# Minibinder variants against a bacterial transglutaminase-like domain

A tyrosine on a loop of the target, a bacterial transglutaminase-like domain-containing protein, lay against two helices of a 74-residue minibinder. All structures and changes in binding described here were computed, and none was measured.

Target sequence: MQKAVKVGEKLGLSKEAALTLAELRTPELIQDFINTIPWNTEPDGDTARSVSEVLRLRQAHCVEGAFVGACALWMAGRQPLLMDMGASAADVDHVVALFRRGQYWGAISKSNSPFLRYRDPIYRTLRELSISFFPQYVLKRSKTLRTYSVSIDLQKYDPALWVTHQGYCLEMIETLTSARHFNLLPNDFEDDQLRPIDTIEAHSNNLTEHVEPKKIIRLDGHLSPPSPLDQAASAEK

Starting binder: LYRRYRKFLRMVIRLLARMTSPRNRAEIEAVIDRLRAAVARLEAAGAPDDDSDDPNGEDSEESLTAQYQAALAQ

Here is the predicted structure of the unmutated complex.
């Protein structure tokens, strides 16, 4: 019996869940597993289910993926650290599970956007790691990322609050909300000074795991979108 | 801090208003009450007065509360 399975069971996971996560020995394997969990498209809004509920329901948003990632990291002998990244009022926030390679930070990140996922452990600071998300953290045409938090050590909290809770882990969300955050924009930089993304940049945001119709921005093309080559599996090149 | 608590409060109100199968509804309502009190304390402590929580916005606390009340009436 692996030590990782015992840790998972002590955290309150079922044996089946503990066996599943115990196989994820590296951050890369953890990210790959999290990518297999379908993006949560529930119309009820932003959910915050526990690790056990995510594994049972097979749906996750960012904070839920971060809980799973942090749990798997802990079972693999690492600290279960989170970082909260705050967006402007109109956009949703983002939560990642942090890991280290020596002094460098990496992140496990569940996102509907392919551009906001895994971060290799090459960042010297949490600020550097957070900025790596900034160029592609957009709502419509606006870049919306604003803050990042200190690392939050989940070992300080009862696992029942984030591993086994039935319902929504709102106490843990409040913990993330109340953590110290730091501004990414310079103090004298106003939001309206940010360059809005252009049409081709906005079109790239349509590339998501699950289509969200309210967020689709079409390219205005004349003869056709890059049509025959897109469909013909451009592989003829 | 203040803006993050307001944003969290809006999130929870939205979650309650749009739930299709709520368990522990009373628990979530108690969280909302607690968050309202926390926001009020932060306001009293000098929170920014130009927060982007536009009462005419679709996701404002007032708009989301109205959505919840309408859902209950049905």
């Amino acid at each position: 019996m692996q030590k990782a399975v015992k840790v998972g069971e002590k955290l309150g996971l079922s044996k089946e869940a503990a066996l599943t996560l115990a196989e994820l020995r590296t951050p890369e394997l953890i990210q790959d597993f999290i990518n297999t969990i379908p993006w949560n498209t529930e119309p009820d809004g932003d959910t915050a289910r526990s690790v056990s509920e995510v594994l049972r329901l097979r749906q996750a948003h960012c904070v839920e993926g971060a809980f799973v990632g942090a749990c798997a990291l802990w079972m693999a002998g690492r600290q279960p650290l989170l970082m909260d990244m705050g967006a402007s009022a109109a956009d949703v926030d983002h939560v990642v599970a942090l890991f280290r390679r020596g002094q460098y930070w990496g992140a496990i990140s569940k996102s509907n956007s392919p551009f906001l996922r895994y971060r290799d452990p090459i960042y010297r600071t949490l600020r550097e790691l957070s900025i790596s998300f900034f160029p592609q953290y957009v709502l419509k045409r606006s870049k919306t990322l604003r803050t990042y938090s200190v690392s939050i050590d989940l070992q300080k909290y009862d696992p029942a609050l984030w591993v086994t809770h039935q319902g929504y882990c709102l106490e843990m969300i409040e913990t993330l909300t109340s953590a110290r955050h730091f501004n990414l924009l310079p103090n004298d930089f106003e939001d309206d000074q940010l360059r809005p993304i252009d049409t081709i940049e906005a079109h790239s945001n349509n590339l998501t795991e699950h289509v969200e119709p309210k967020k689709i921005i079409r390219l205005d093309g004349h003869l056709s979108p890059p049509s025959p080559l897109d469909q013909a599996a451009s592989a003829e090149k | 801090l203040y803006r993050r608590y307001r944003k969290f409060l809006r999130m929870v109100i939205r979650l309650l208003a749009r739930m299709t199968s709520p368990r522990n509804r009373a628990e979530i309502e108690a969280v909302i009450d607690r968050l309202r009190a926390a926001v009020a304390r932060l306001e009293a402590a000098g929170a920014p007065d130009d927060d982007s929580d536009d009462p005419n916005g679709e996701d404002s606390e007032e708009s989301l509360t109205a959505q919840y009340q309408a859902a209950l009436a049905q």

That tyrosine, Tyr168, met binder Leu15 and Ile28. Nearby, a target helix presented Leu170, Ile173, Glu174 and Thr177 to binder Phe8, with binder Tyr5, Val12, Val31 and Arg34 sharing the same surface. Binder Arg4 and Lys7 reached from the first helix to backbone groups of the target.

## 1. Met19Glu

Binder Met19, in the loop after the first helix, only grazed target Asp44. When Met19Glu was introduced into the starting design, predicted binding improved, and this variant became the best design so far.

Glu19 lightly touched target Tyr168, while neighbouring binder Arg18 gained a salt bridge with target Glu42. The benefit may have been indirect, with the glutamate helping to orient the arginine toward an acidic loop.

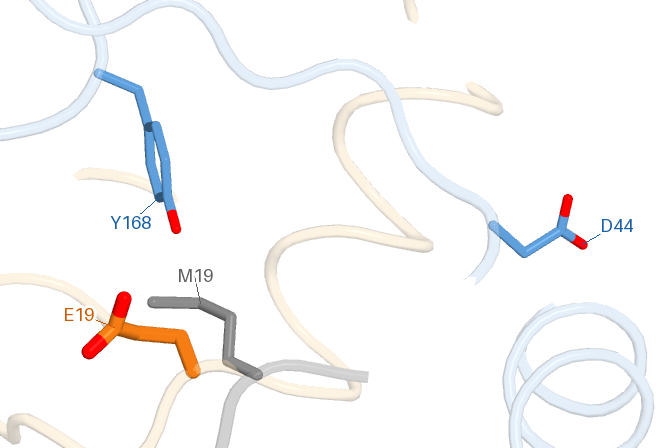
Met19Glu near target Asp44 and Tyr168, with the old side chain gray, the new one orange and target residues blue. Only one of the repeated predictions is pictured each time, with dashes for its possible hydrogen bonds; a bond that most other predictions lack is treated as absent in the text.

## 2. Leu15Phe, Arg23Ala and Glu27Asn

Binder Leu15 rested on target Tyr168, Glu27 hydrogen-bonded to target His165, and Arg23 had no lasting contact. With all three replacements applied, predicted binding was reduced, and they were dropped.

Phe15 spread across target Asp46, Thr47, Tyr168 and Leu170, but the binder shifted, its Ile28 left Tyr168, and the His165 bond disappeared. Crowding by the larger ring or the lost bond could each have contributed.

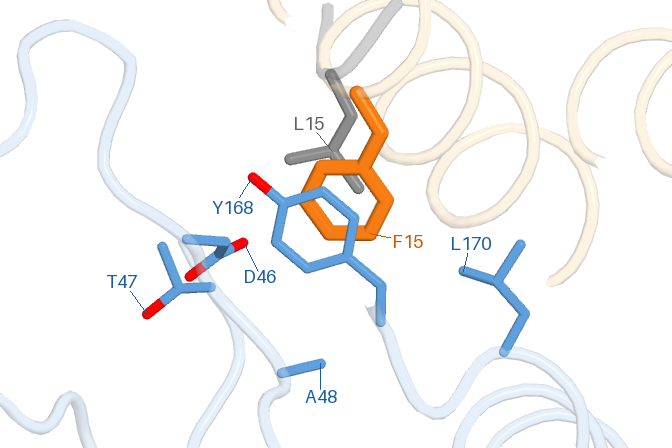
Leu15Phe among target Asp46, Thr47, Ala48, Tyr168 and Leu170.

## 3. Lys7Tyr, Ile13Asn and Asp54Glu

Binder Lys7 hydrogen-bonded to the backbone of target Ala87, Ser88 and Asp91, lay against Ala89 and formed a salt bridge with Asp93. Binder Ile13 and Asp54 had no regular partners. In the model, these replacements seemed highly unfavorable to binding, and none was kept.

The binder could no longer be placed reliably, so its new contacts were unknown. Lys7Tyr was the likeliest cause, since tyrosine cannot reproduce a charged amine donating several hydrogen bonds, but it was not tested alone.

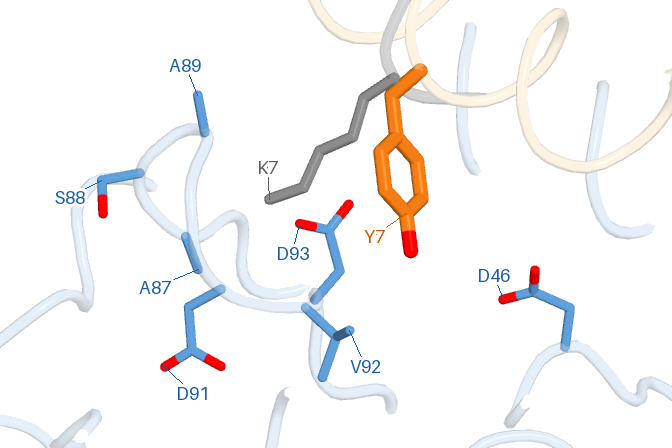
Lys7Tyr beside target Ala87, Ser88, Ala89, Asp91 and Asp93.

## 4. Asn24Ile and Ala38Lys

On the binder's second helix, Asn24 brushed target Gln166 and Ala38 made no stable contact. The pair of replacements was expected to improve binding, and both joined Glu19 in the best design so far.

Ile24 settled against target Gly167 and Tyr168, while Lys38 found no partner. Binder Glu19 gained a hydrogen bond to Tyr168, and Glu27 lost its bond to target His165. Added nonpolar contact with the tyrosine plausibly helped, although an extra positive charge might also have suited this acidic site.

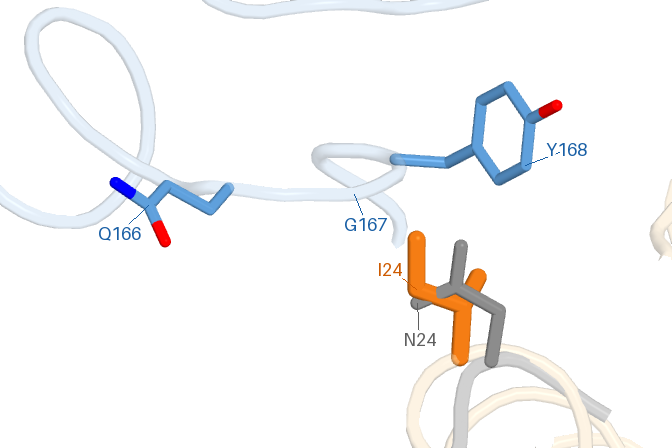
Asn24Ile with target Gln166, Gly167 and Tyr168.

## 5. Arg23Ala

Binder Arg23 made only glancing contact with target Gln166. Shortening it to alanine left the predicted stability of the complex about unchanged, so arginine stayed.

Ala23 did not engage the target. Elsewhere, binder Arg18 bonded to the backbone of target Asp44, and binder Glu27 regained its His165 bond. The long side chain at position 23 appeared dispensable.

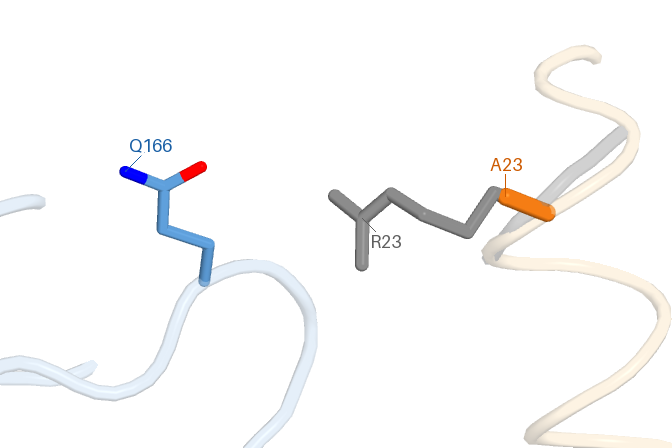
Arg23Ala next to target Gln166.

## 6. Ala70Glu

Ala70, on the binder's third helix, had no persistent contact with the target. With glutamate in its place, affinity was predicted to stay put, and the replacement was not adopted.

The binder shifted, but Glu70 also went without a partner, suggesting that the added charge lay too far from the interface to matter.

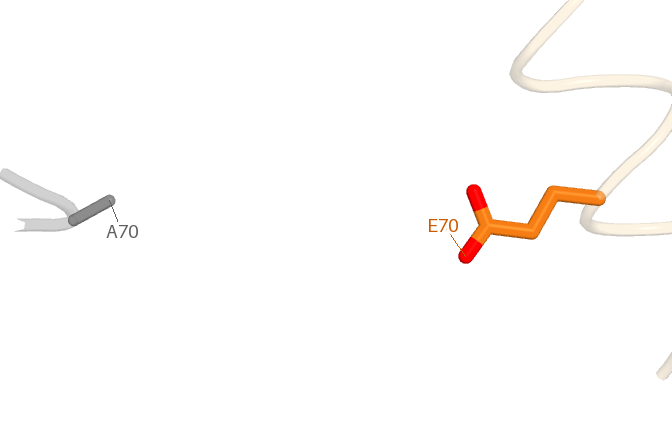
Ala70Glu, with the old binder laid onto the new pose and no target residue near enough to draw.

## 7. Leu15Ser, Asp54Leu and Gly57Asp

Binder Leu15 lay against target Thr47 and Tyr168, whereas the binder's loop residues Asp54 and Gly57 touched nothing on the target consistently. When these replacements entered the best design so far, modelled binding weakened, and they were discarded.

Ser15 kept Tyr168 but lost Thr47, and neither new loop residue made contact. The binder moved, its Arg14 bonding to the backbone of target Asp44 while Glu19, Ile24 and Ile28 lost their interactions with Tyr168. Serine was probably too small and polar to support that cluster, though the loop replacements could have shared the blame.

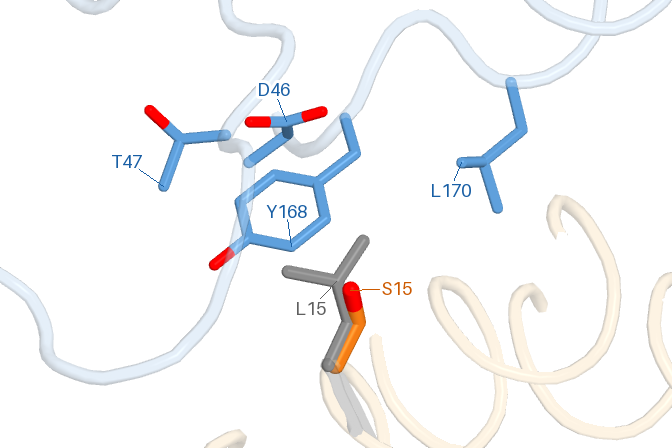
Leu15Ser facing target Asp46, Thr47, Tyr168 and Leu170.

## 8. Ile28Thr, Asp53His and Ala70Thr

Binder Ile28 leaned on target Tyr168, while Asp53 and Ala70 lacked stable contacts. With the three replacements applied, computed binding was roughly maintained, and the best design so far stood.

In a shifted pose, Thr28 only skimmed Tyr168, while binder Glu19 pressed against it. His53 hydrogen-bonded to target Asn183 and Asn187. These gains may have offset the reduced nonpolar contact, or each change may simply have mattered little.

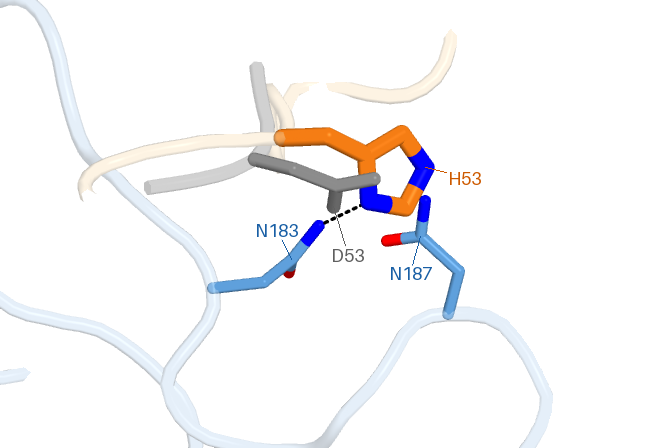
Asp53His with target Asn183 and Asn187.

## 9. Tyr5Glu, Glu19Gln and Glu62Thr

Binder Tyr5 covered target Glu174, Thr177 and Ser178 and hydrogen-bonded to Glu174. Binder Glu19 bonded to target Tyr168, and Glu62 had no regular partner. This combination appeared unfavorable to predicted binding and was set aside.

Glu5 touched Thr177 and bonded to Ser178 but lost Glu174, whereas Gln19 preserved the Tyr168 bond. As the binder shifted, its Leu35 reached Glu174, its Glu27 bonded to His165, and its Leu15 left Thr47. Trading an aromatic ring for a negative charge near Glu174 was the most plausible cost, though no variant isolated it.

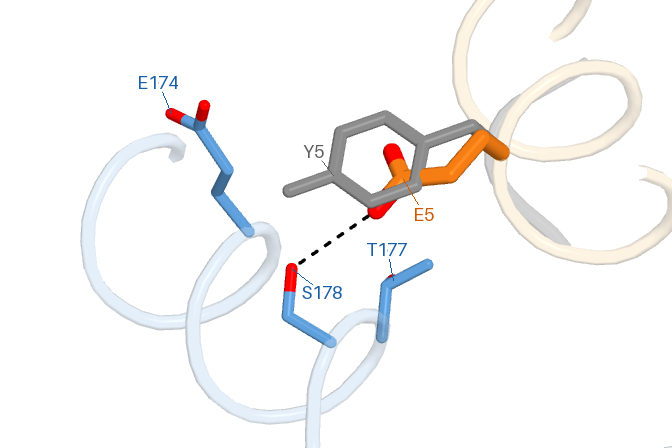
Tyr5Glu alongside target Glu174, Thr177 and Ser178.

## 10. Gln69Met

Gln69 sat on the binder's third helix without engaging the target. Gln69Met was expected to leave binding as it was, and it was not carried forward.

Met69 likewise stayed out of the interface, which probably explained the indifference. A shift in pose and a new bond from binder Arg18 to the backbone of target Pro43 brought no evident advantage.

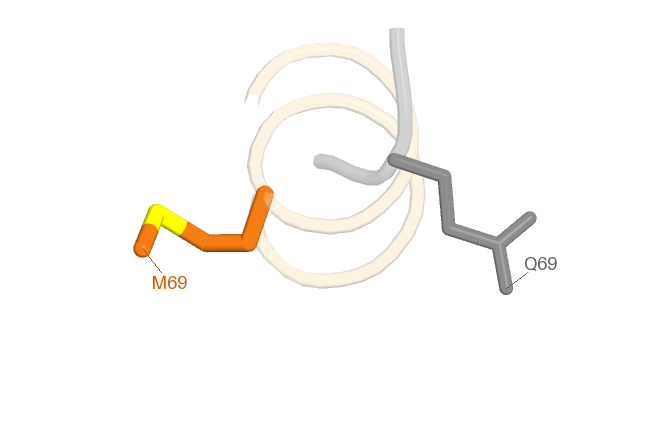
Gln69Met, with the old binder overlaid on the new pose and no target residue within drawing range.

## 11. Arg18Asp, Ser60Thr and Glu62Asn

In the best design so far, binder Arg18 just grazed target Pro43, and binder Ser60 and Glu62 made no lasting contact. The replacements left the modelled complex about as stable as before and were not retained.

Asp18 rested on Pro43. The repositioned binder brought Arg14 to target Asp44 and Gly45, and its Met11 took over from Leu15 at Thr47, while Glu19 lost its Tyr168 bond. Reversing a charge beside an acidic loop may have been tolerated because Arg14 stepped in.

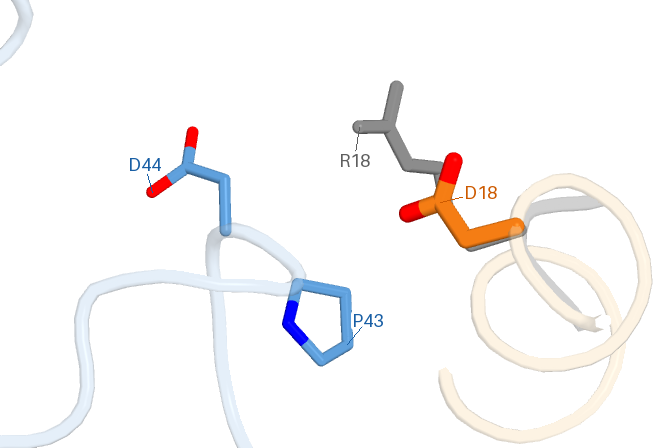
Arg18Asp by target Pro43 and Asp44.

## 12. Leu15Ile and Glu43Arg

Binder Leu15 touched target Thr47 and Tyr168, while binder Glu43 lay outside the interface. With this pair of replacements, affinity was predicted to hold about steady, so the best design so far remained.

Ile15 kept only Tyr168, and Arg43 made no contact. The pose changed, and binder Glu19, Ile24 and Ile28 lost their Tyr168 interactions. However, binder Arg4 bonded to target His181, and Arg18 to the backbone of target Asp44 and Asp46. Those bonds, together with isoleucine's leucine-like size and hydrophobicity, may have compensated.

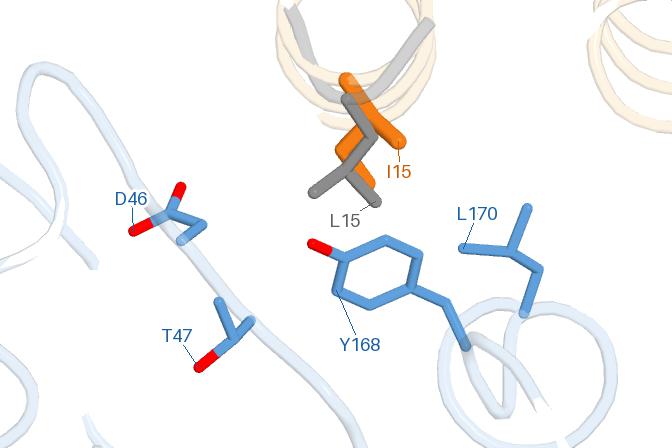
Leu15Ile amid target Asp46, Thr47, Tyr168 and Leu170.

## 13. Arg4His

Binder Arg4 hydrogen-bonded to the backbone of target Thr177 and Ala179 and lay against His181. When Arg4His alone was introduced, predicted binding weakened sharply, and arginine was kept.

His4 still touched His181 but made neither backbone bond. Binder Phe8 also lost target Thr177, while Asp53 gained contact with target Ala89. Histidine presumably lacked the reach and multiple hydrogen-bond donors that let arginine span two backbone carbonyls.

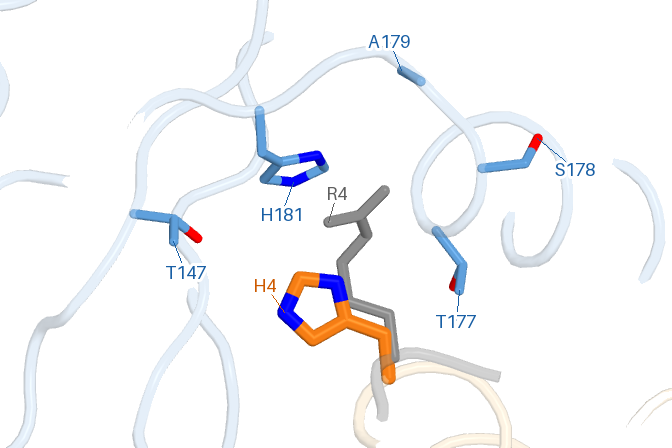
Arg4His near target Thr177, Ser178, Ala179 and His181.

## 14. Glu27Gln, Ala47Tyr and Ser60Thr

Binder Glu27 lightly touched target His165 and Gln166, and the binder's loop residues Ala47 and Ser60 had no stable partners. With these replacements applied, computed binding was reduced, and the variant was dropped.

Gln27 made the same faint contacts, Tyr47 and Thr60 made none, and binder Asp51 came to rest on target His181. The contacts did not explain the decline.

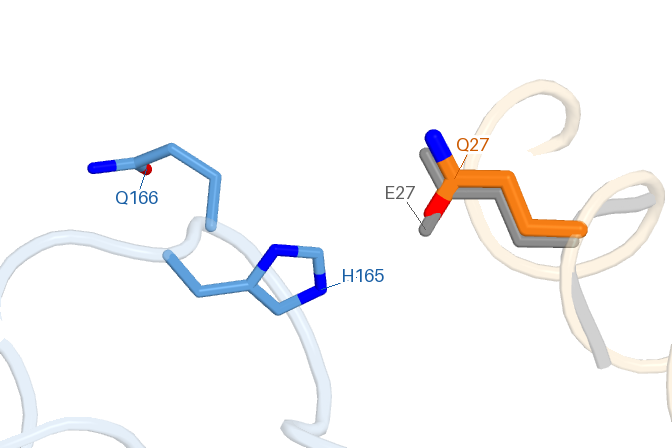
Glu27Gln beside target His165 and Gln166.

## 15. Asp53Met

Asp53, in the binder's long loop, had no consistent contact with the target. Methionine there seemed inconsequential for predicted binding and was not taken up.

Met53 found no partner either, suggesting that the position needed neither a negative charge nor a hydrophobic side chain in this design.

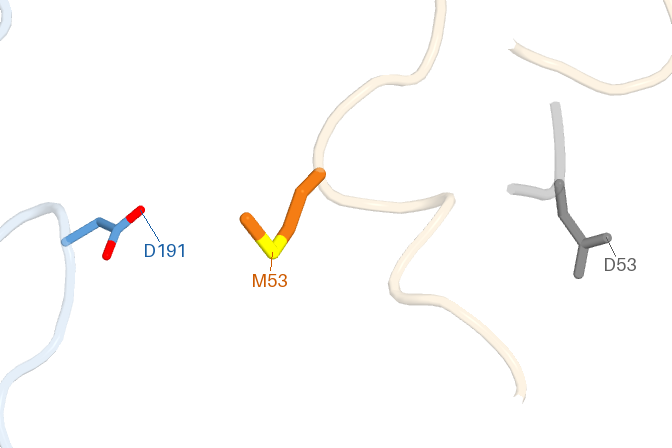
Asp53Met near target Asp191, with the old binder laid onto the new pose.

## 16. Arg36Met, Glu43Arg and Asp59Leu

Binder Arg36 and Glu43, on the second helix, and Asp59, in the long loop, all lacked lasting target contacts. Replacing the three was expected to improve binding, and all were carried forward.

Only Leu59 reached the target, resting on Ala89. Binder Asp53 bonded to the backbone of that alanine and Arg4 to target His181, although binder Asp50 came close to the like-charged target Glu190. Leucine may have helped seat the loop, and removing two carboxylates may have eased repulsion from the acidic surface, but these effects were not separated.

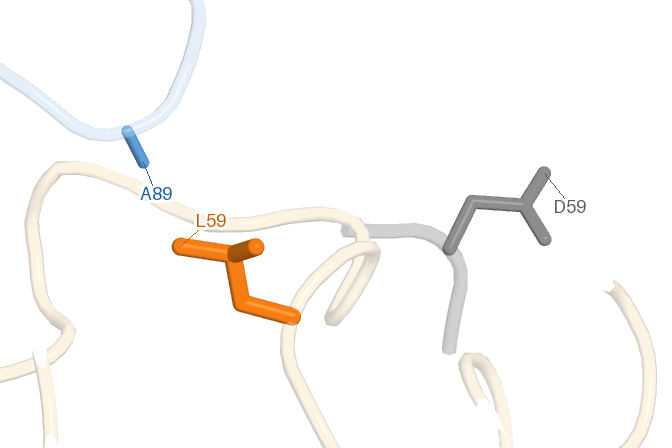
Asp59Leu at target Ala89, with the old binder superimposed on the new pose.

## The resulting design

Variant 16 was the best overall, with predicted binding far better than that of the start. It carried Met19Glu, Asn24Ile, Arg36Met, Ala38Lys, Glu43Arg and Asp59Leu.

Final binder: LYRRYRKFLRMVIRLLARETSPRIRAEIEAVIDRLMAKVARLRAAGAPDDDSDDPNGELSEESLTAQYQAALAQ

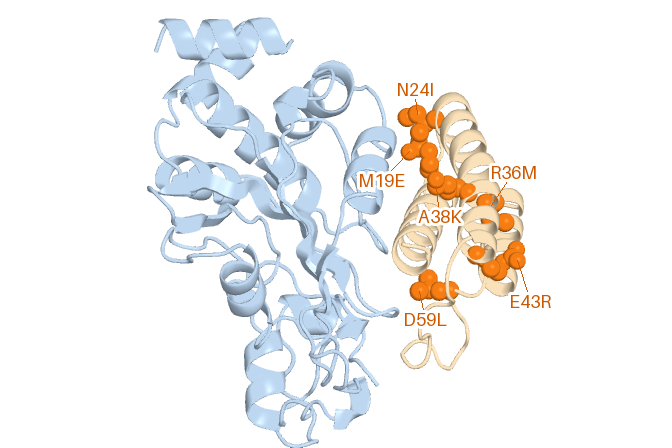
The final complex, with the target pale blue, the binder pale orange and side chains that differ from the start as orange spheres.

## What this target wanted from a binder

The predictions favored two long, positively charged side chains bonded to the target's backbone: binder Arg4 at Thr177 and Ala179, and binder Lys7 at Ala87, Ser88 and Asp91, paired with Asp93. The evidence was direct for Arg4 and came from a triple replacement for Lys7. The binder's aromatic Tyr5 and Phe8 covered the target helix, supported by Met11, Val12, Val31 and Arg34, though of these only Tyr5 was varied.

Around target Tyr168, the models favored a medium-sized aliphatic residue at binder position 15, glutamate over methionine at 19, and probably a hydrophobic residue at 24. Leucine at 59, against target Ala89, belonged to a favorable combination, and both retained combinations made the binder less negative. Positions 18, 23, 28, 53, 69 and 70 tolerated the replacements tried.

The predictions argued most strongly against giving up Arg4 or Lys7. More tentatively, because other replacements came with them, they argued against an acid at position 5 and against either a bulky ring or a small polar side chain at position 15.